# Antibody Fv design against a thiamine-binding protein domain

The target is the thiamine-binding protein domain-containing protein from *Schaalia cardiffensis*.

Target sequence: MLLAFAVAPTTTSSAEGAVTSAVARAVKIVRESGLPYETTSMFTTIEGEWDEVMSVVKAATDAVAEVSPRVSLVMKADIRAGRSDEMHGKLERLESAIAELG

Starting Fv, numbered sequentially along its heavy (H:) and light (L:) chains: VH: EVQLVESGGGLVQPGGSLRLSCAASGFTSDDYYMHWVRQSPGKGLEWVARILMSSGTARYADSVKGRFTISADTSKNTAYLQMNSLRAEDTAIYYCSRGDRFSFNRLEYWGQGTLVTVSS VL: DIQMTQSPILLSASVGDRVTITCRASQDISSSLAWYQQRTNGSPRLLIYSANNLQSGVPSRFSGSRSGTDFTLTISSLQPEDEADYYCQQALFLFPTFGAGTKVEIK

Structure prediction before any mutation:
Amino acid sequence: MLLAFAVAPTTTSSAEGAVTSAVARAVKIVRESGLPYETTSMFTTIEGEWDEVMSVVKAATDAVAEVSPRVSLVMKADIRAGRSDEMHGKLERLESAIAELG
Amino acid sequence: EVQLVESGGGLVQPGGSLRLSCAASGFTSDDYYMHWVRQSPGKGLEWVARILMSSGTARYADSVKGRFTISADTSKNTAYLQMNSLRAEDTAIYYCSRGDRFSFNRLEYWGQGTLVTVSS
Amino acid sequence: DIQMTQSPILLSASVGDRVTITCRASQDISSSLAWYQQRTNGSPRLLIYSANNLQSGVPSRFSGSRSGTDFTLTISSLQPEDEADYYCQQALFLFPTFGAGTKVEIK
Repeated sequence: MLLAFAVAPTTTSSAEGAVTSAVARAVKIVRESGLPYETTSMFTTIEGEWDEVMSVVKAATDAVAEVSPRVSLVMKADIRAGRSDEMHGKLERLESAIAELG
Repeated sequence: EVQLVESGGGLVQPGGSLRLSCAASGFTSDDYYMHWVRQSPGKGLEWVARILMSSGTARYADSVKGRFTISADTSKNTAYLQMNSLRAEDTAIYYCSRGDRFSFNRLEYWGQGTLVTVSS
Repeated sequence: DIQMTQSPILLSASVGDRVTITCRASQDISSSLAWYQQRTNGSPRLLIYSANNLQSGVPSRFSGSRSGTDFTLTISSLQPEDEADYYCQQALFLFPTFGAGTKVEIK
């Protein structure tokens, strides 16, 4: 599955430096997970089996929860049975479709 | 009663191959992860690979990637570890271990181990 | 790249003693830590999962705790059958990693 997620503290109770540090810890958890990942300005996308992905998201969320009593988590998943390497496969299919328009 | 039984260990020369088997019995029909973990005096316990039995999706430690292949035969409740291009540092006792679907890295059940020796 | 650092390497204690083993993760693993016991000539046995949950069938003298990236296994009253090697394992990431082990010996 592919999962794009963003986790953020509520800003009402924490210093900006602590918020930045907590978000950095969450990103580092993803990087060290061993799952294929890509971080954009708005989302971090990870690829793996459901159980693997959700454990990483839980840990990333917990890191932010350490500095904020309330946490915002937004997720979008693309779940397809029997598919892998979808981060690169989606790009390849898009590039092929663009070429066909030619 | 839950049991895991490893087999296929032995003595092999560097560059050689072995196939390990892990037969599971006494489990429910629930889907599960099967793991291989090895133990050596120099490196202690080292996770090697895992497979989700239903899908065949596998993960490997960097130290064995490209040389070892884990596979599953769900009809026999058996996982296999094909070990190719063996090296002296692969010498270890190889354990299989089972994690359930919801605790995939929790190594709840362990077999007795099978010894692999890679030596000239 | 997750390193699990156990201490001490060797611990010698008497029956009835309180024994404490520590494990430090090189980075945040949440509470995703397990403890294993391995007796001489035996296979590893799961004792504690998720840092502080006792596995079914494990005596209540075993307990686990977490403080940040520091984890502790405690045996409240050491028994003769507790003579073994003990390993911590991070269970969060794709690549589970183990500590180097702690040997507990009975005096």

All structures and binding outcomes here are computed predictions, not measurements.

## CDR-H2 and the acidic patch

The first variant is H:R50K. In the starting design, which serves as the baseline, H:Arg50 forms a salt bridge with target Glu52. The substitution is predicted to be tolerated, and the baseline stays. Lysine only grazes Glu52, but new contacts appear elsewhere and may compensate, including a hydrogen bond from H:Ser55 to target Glu49.

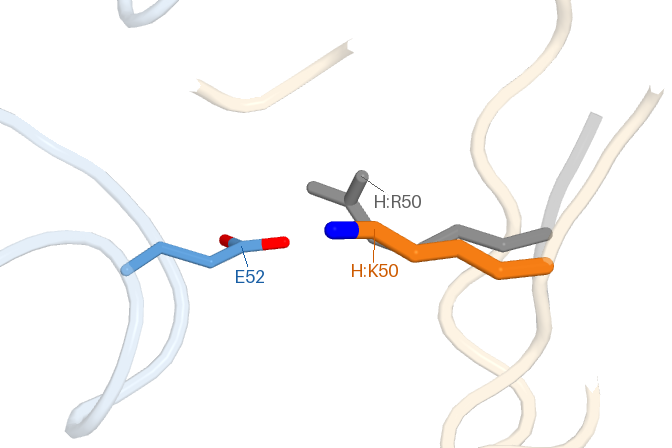
H:R50K beside target Glu52, with the old side chain in gray, the new one in orange and target residues in blue. Only one of the repeated predictions is pictured each time, with dashes for its possible hydrogen bonds; only those that persist from model to model count as bonds in the text.

H:R59K makes the same exchange at H:Arg59, which also forms a salt bridge with target Glu52. This is predicted to weaken binding. The variant has no reliable pose, so its contacts are unknown; arginine's longer reach and broad guanidinium group may matter here.

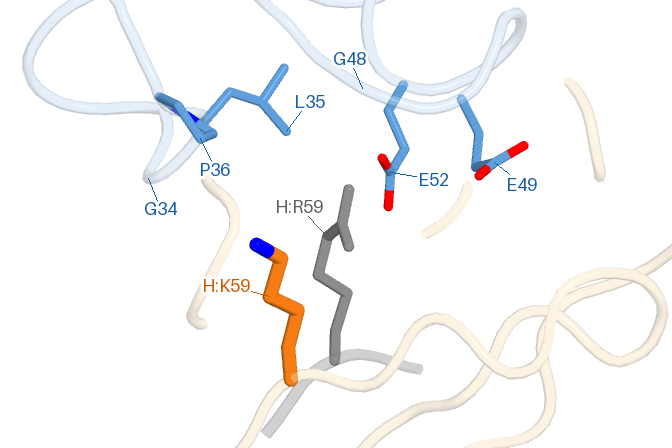
H:R59K near target Glu49 and Glu52.

H:T57D replaces a threonine that hydrogen-bonds to and packs against Glu49, in a target loop. The result is a predicted loss, with no dependable placement of the Fv. A likely cause is that aspartate trades a hydrogen-bond donor for a negative charge beside an acidic residue.

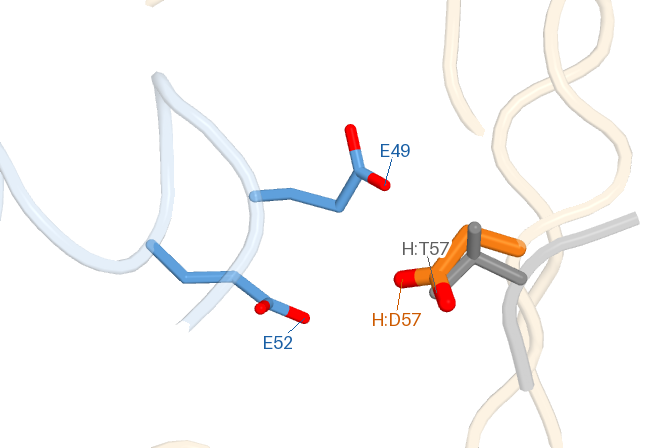
H:T57D with target Glu49 and Glu52.

## CDR-L3 and the neighboring contacts

L:L94V shortens a leucine that lies against the target's Gly34–Leu35 loop and makes a backbone-to-backbone hydrogen bond with Ser33. It is expected to help and becomes the baseline. Valine keeps the same contacts, so these do not explain the gain. Its compact, β-branched side chain may steady the backbone.

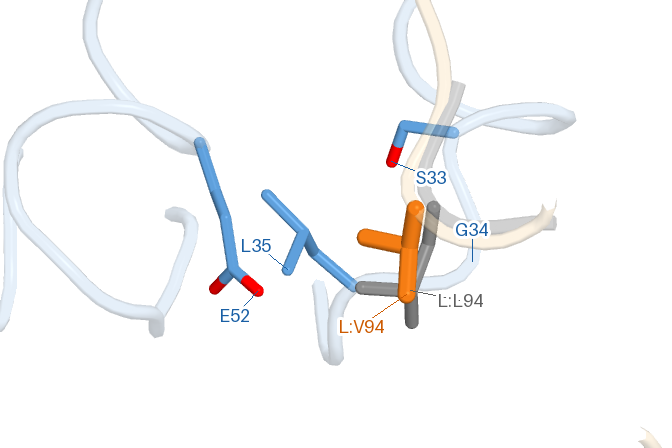
L:L94V beside target Ser33, Gly34 and Leu35.

Nearby, L:Leu92 packs against Ser55 and Ala59 on a target helix, and its backbone hydrogen-bonds to Ser55. L:S92 is the small, polar replacement introduced by L:L92S. The substitution is predicted to be highly damaging, and the complex cannot be modeled with confidence. Serine probably leaves too little nonpolar surface to cover this part of the helix.

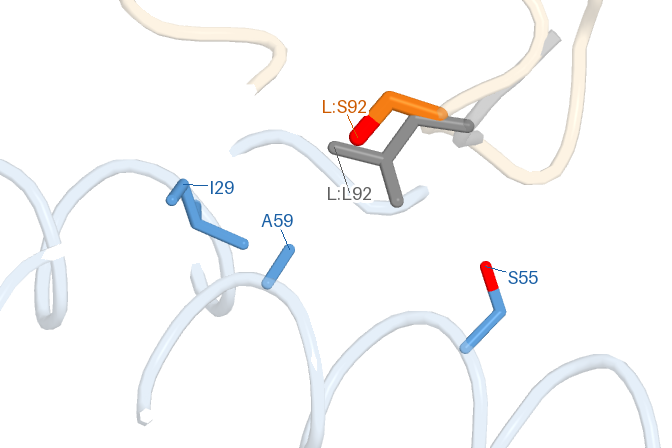
L:L92S laid onto the earlier design's pose, with target Ile29, Ser55 and Ala59.

Back in CDR-H2, H:T57E puts a longer acid in place of the threonine that hydrogen-bonds to target Glu49. It brings a large predicted loss and no trustworthy pose. Both acids now fare poorly here, which points to charge repulsion that extra length does not relieve.

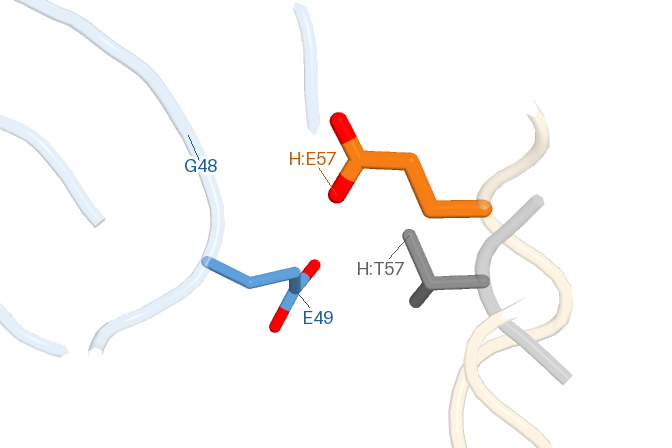
H:T57E near target Gly48 and Glu49.

## CDR-L1, CDR-L3 and the target helices

L:S32F places an aromatic ring where serine has no consistent contact with the target. The variant is superior by the score and is carried forward alongside L:Val94. The ring packs against target Ser55, Lys58 and Ala59, apparently covering helix surface that serine cannot reach.

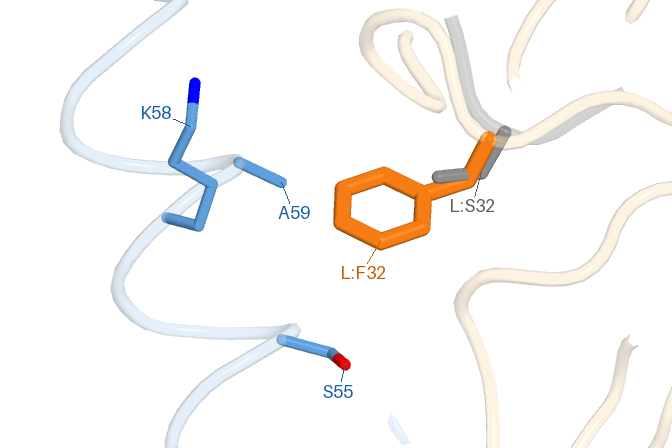
L:S32F with target Ser55, Lys58 and Ala59.

L:D28N removes a charge from a mixed environment. L:Asp28 packs against target Arg25 and Ile29 and forms a salt bridge with Arg25, but also sits close to the like-charged Glu66. The predicted effect is neutral, so aspartate stays. Asparagine keeps Ile29, gives up Arg25 and hydrogen-bonds to Glu66, while L:Gln27 loses contact with target Lys28. The lost attraction and the improved pairing with Glu66 plausibly cancel.

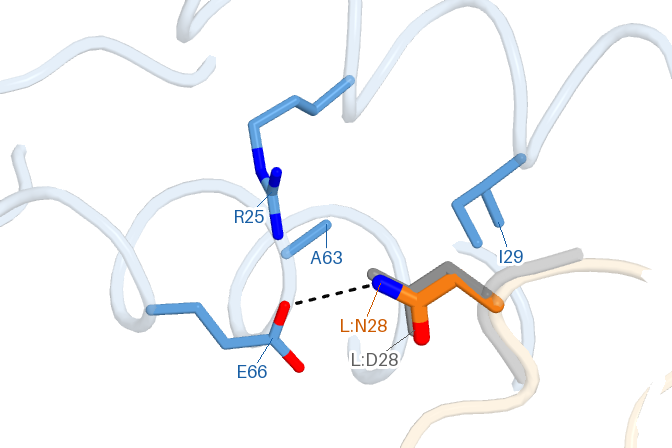
L:D28N among target Arg25, Ile29 and Glu66.

L:F32L exchanges the ring lying on target Ser55, Lys58 and Ala59 for a branched aliphatic group. It is expected to hurt. Leucine only brushes Ser55, suggesting that hydrophobic character is not enough without phenylalanine's reach and flat face.

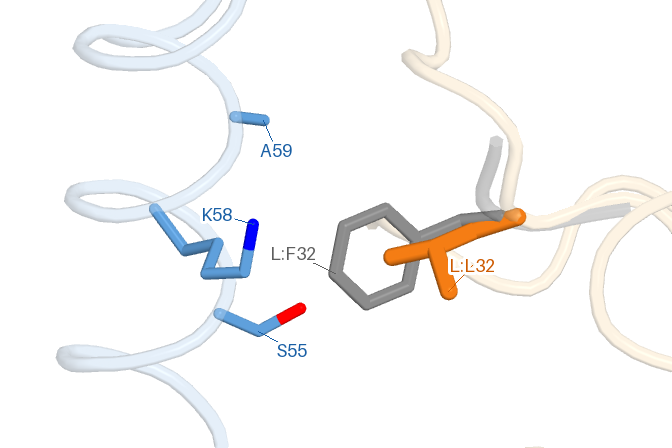
L:F32L beside target Ser55, Lys58 and Ala59.

L:D28T revisits the aspartate that rests on target Ile29, between Arg25 and Glu66. This variant is inferior by the score. Threonine retains only the Ile29 contact. Like asparagine, it gives up the salt bridge, but it gains no hydrogen bond to Glu66 in return, which may account for the difference.

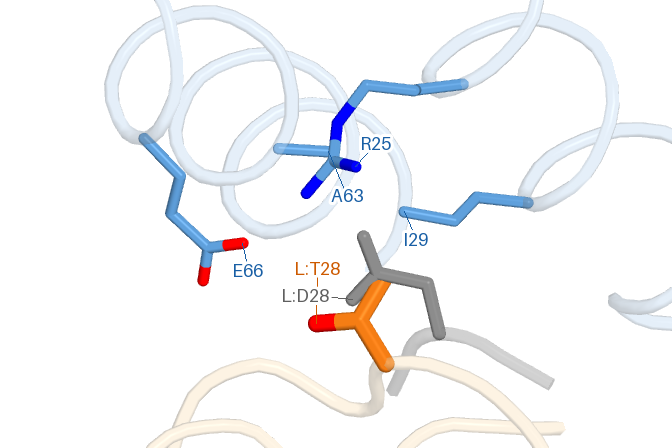
L:D28T with target Arg25, Ile29 and Glu66.

In CDR-L3, L:L92F enlarges the leucine packed against target Ser55 and Ala59. It is predicted to weaken binding sharply, and no convincing pose emerges. With both a smaller and a larger residue disfavored, the position seems to need a close fit, and the ring may be too bulky.

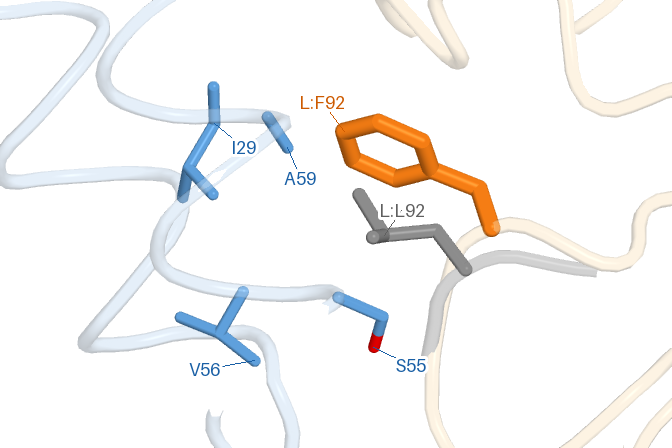
L:L92F near target Ile29, Ser55, Val56 and Ala59.

L:F32Y adds a hydroxyl to the ring that covers target Ser55, Lys58 and Ala59. The outcome is a predicted loss. Tyrosine packs against Ser55 alone, perhaps because the ring shifts to accommodate its polar tip. Phenylalanine stays in the baseline.

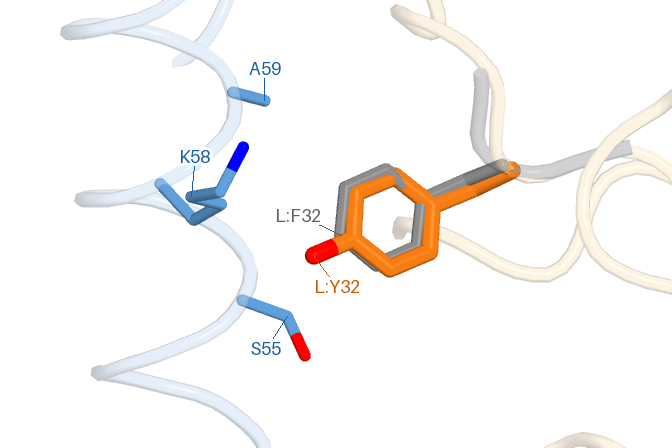
L:F32Y with target Ser55, Lys58 and Ala59.

L:F93H puts a smaller, polar ring in place of the phenylalanine resting on Ile29, Glu32 and Ser33, at the end of a target helix. It is predicted to be tolerated but is not adopted. Histidine instead contacts Ser33 and Gly34. L:Gln27 trades its packing on target Lys28 for a hydrogen bond to the Glu32 backbone, and L:Leu92 gains contact with target Val56. L:Asp28 stops packing on Arg25 but also escapes Glu66. These shifts appear to balance.

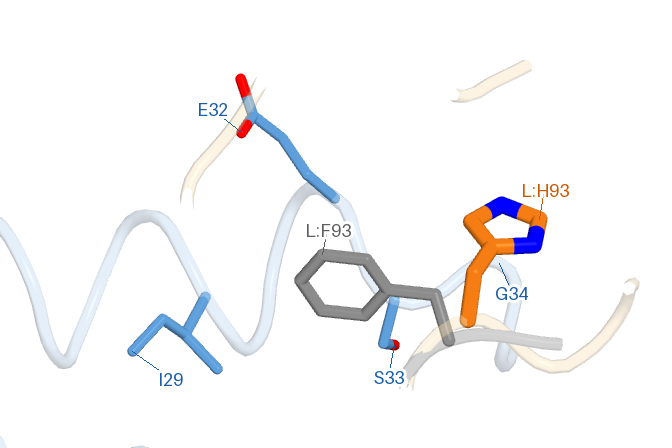
L:F93H beside target Ile29, Glu32, Ser33 and Gly34.

## CDR-H3 and target Asp51

H:F102G removes a large side chain that makes only marginal contact with target Asp51. It is predicted to be advantageous and joins the baseline. The glycine backbone hydrogen-bonds to Asp51, and the L:Asp1 backbone gains a hydrogen bond to target Glu32. Losing the ring, along with glycine's flexibility, probably lets the loop turn a backbone amide toward the carboxylate.

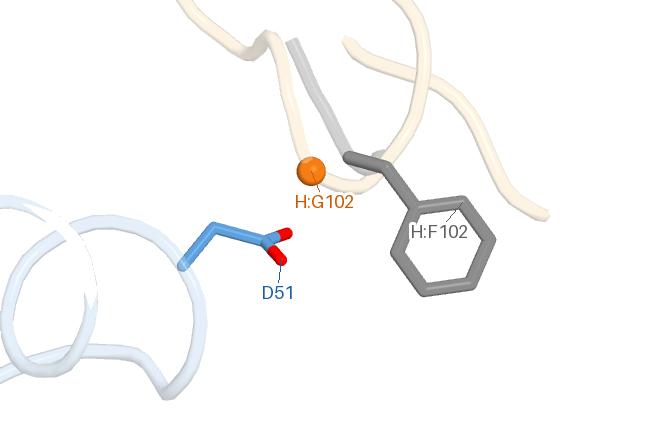
H:F102G next to target Asp51.

H:F104Y adds a hydroxyl to a ring that packs against target Asp51 and Glu52. Predicted binding is essentially unchanged, and the baseline stands. Tyrosine makes the same contacts, and its hydroxyl appears to find no partner.

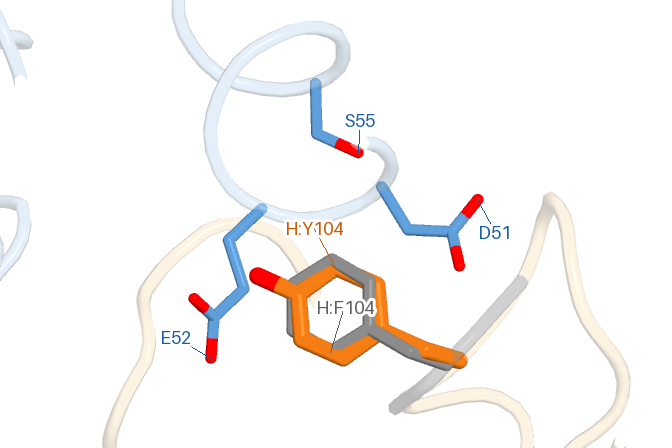
H:F104Y with target Asp51, Glu52 and Ser55.

H:F104P replaces that same ring, lying on target Asp51 and Glu52, with a small residue that constrains the backbone. This too is predicted to be tolerated, and phenylalanine is kept. Proline touches only Asp51, and the L:Asp1 hydrogen bond disappears. However, H:Arg50 now packs against target Glu52 and H:Leu52 against target Glu49, which may make up the difference.

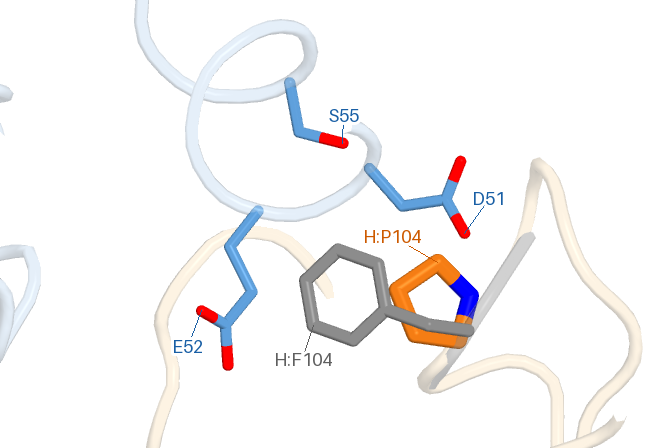
H:F104P near target Asp51, Glu52 and Ser55.

## Side-chain shape in CDR-L3

L:L92I swaps the leucine on target Ser55 and Ala59 for its isomer. The predicted loss is large. Isoleucine still touches Ala59 and makes a backbone hydrogen bond to Ser55, but no longer packs against that serine. So modest a change in contacts does not fully explain the drop. Together with serine and phenylalanine, it suggests that leucine's particular shape matters, down to where it branches.

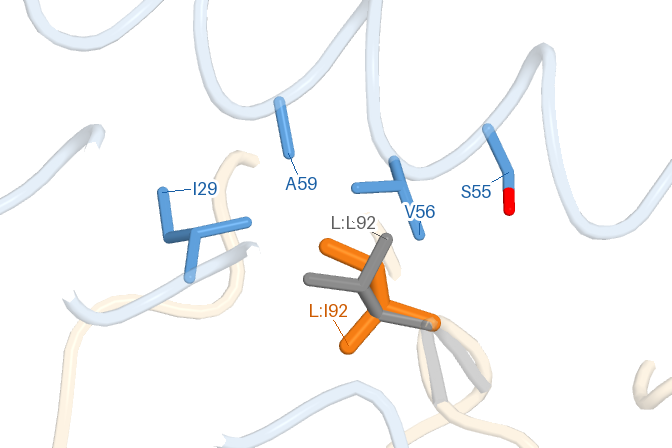
L:L92I beside target Ile29, Ser55, Val56 and Ala59.

L:F93L removes the aromatic ring from target Ile29, Glu32 and Ser33 while keeping the position nonpolar. It is expected to hurt. Leucine contacts only Ser33. The L:Asp1 hydrogen bond to target Glu32 is also lost, as is the packing of L:Gln27 on Lys28 and of L:Asp28 on Arg25. Unlike histidine, leucine brings no compensating contacts, so a flat ring may help seat this edge of the light chain.

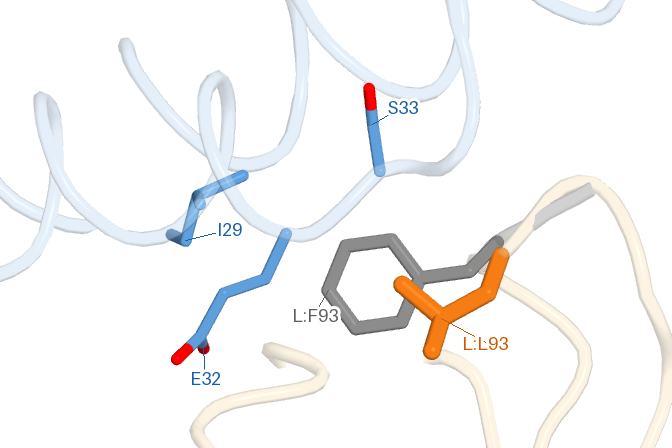
L:F93L with target Ile29, Glu32 and Ser33.

## The resulting interface

The best design carries L:L94V/L:S32F/H:F102G. It shows a large predicted gain over the start, and its interface is modeled with moderate confidence.

Final Fv sequence: VH: EVQLVESGGGLVQPGGSLRLSCAASGFTSDDYYMHWVRQSPGKGLEWVARILMSSGTARYADSVKGRFTISADTSKNTAYLQMNSLRAEDTAIYYCSRGDRGSFNRLEYWGQGTLVTVSS VL: DIQMTQSPILLSASVGDRVTITCRASQDISSFLAWYQQRTNGSPRLLIYSANNLQSGVPSRFSGSRSGTDFTLTISSLQPEDEADYYCQQALFVFPTFGAGTKVEIK

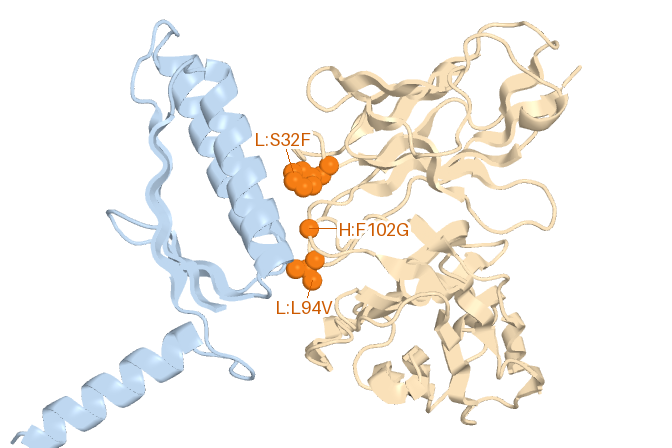
The whole final complex, with the target in pale blue, the binder in pale orange and side chains that differ from the start as orange spheres.

## What the target wants from a binder

At the target's acidic patch of Glu49, Asp51 and Glu52, the predictions favor positive charges and hydrogen-bond donors. H:Arg50 and H:Arg59 pair with Glu52, and lysine is tolerated only at H:50. H:Thr57 suits Glu49, and acids should be avoided at that position. Asp51 is met by H:Tyr33 and H:Arg101, neither of them varied, and by the backbone of H:Gly102, which is preferred to phenylalanine. H:104 is permissive, accepting phenylalanine, tyrosine or proline.

On the target helix bearing Ser55, Lys58 and Ala59, the predictions favor nonpolar side chains of specific shape. L:92 needs leucine, with serine, phenylalanine and isoleucine all predicted to weaken binding greatly. At L:32, phenylalanine is preferred to serine, leucine and tyrosine.

Around target Ile29 through Leu35, the modeled preference is for a ring at L:93, either phenylalanine or histidine, and for valine over leucine at L:94. L:28 does best with a polar partner for one of its charged target neighbors: aspartate for Arg25 or asparagine for Glu66. Threonine, which engages neither, is best avoided.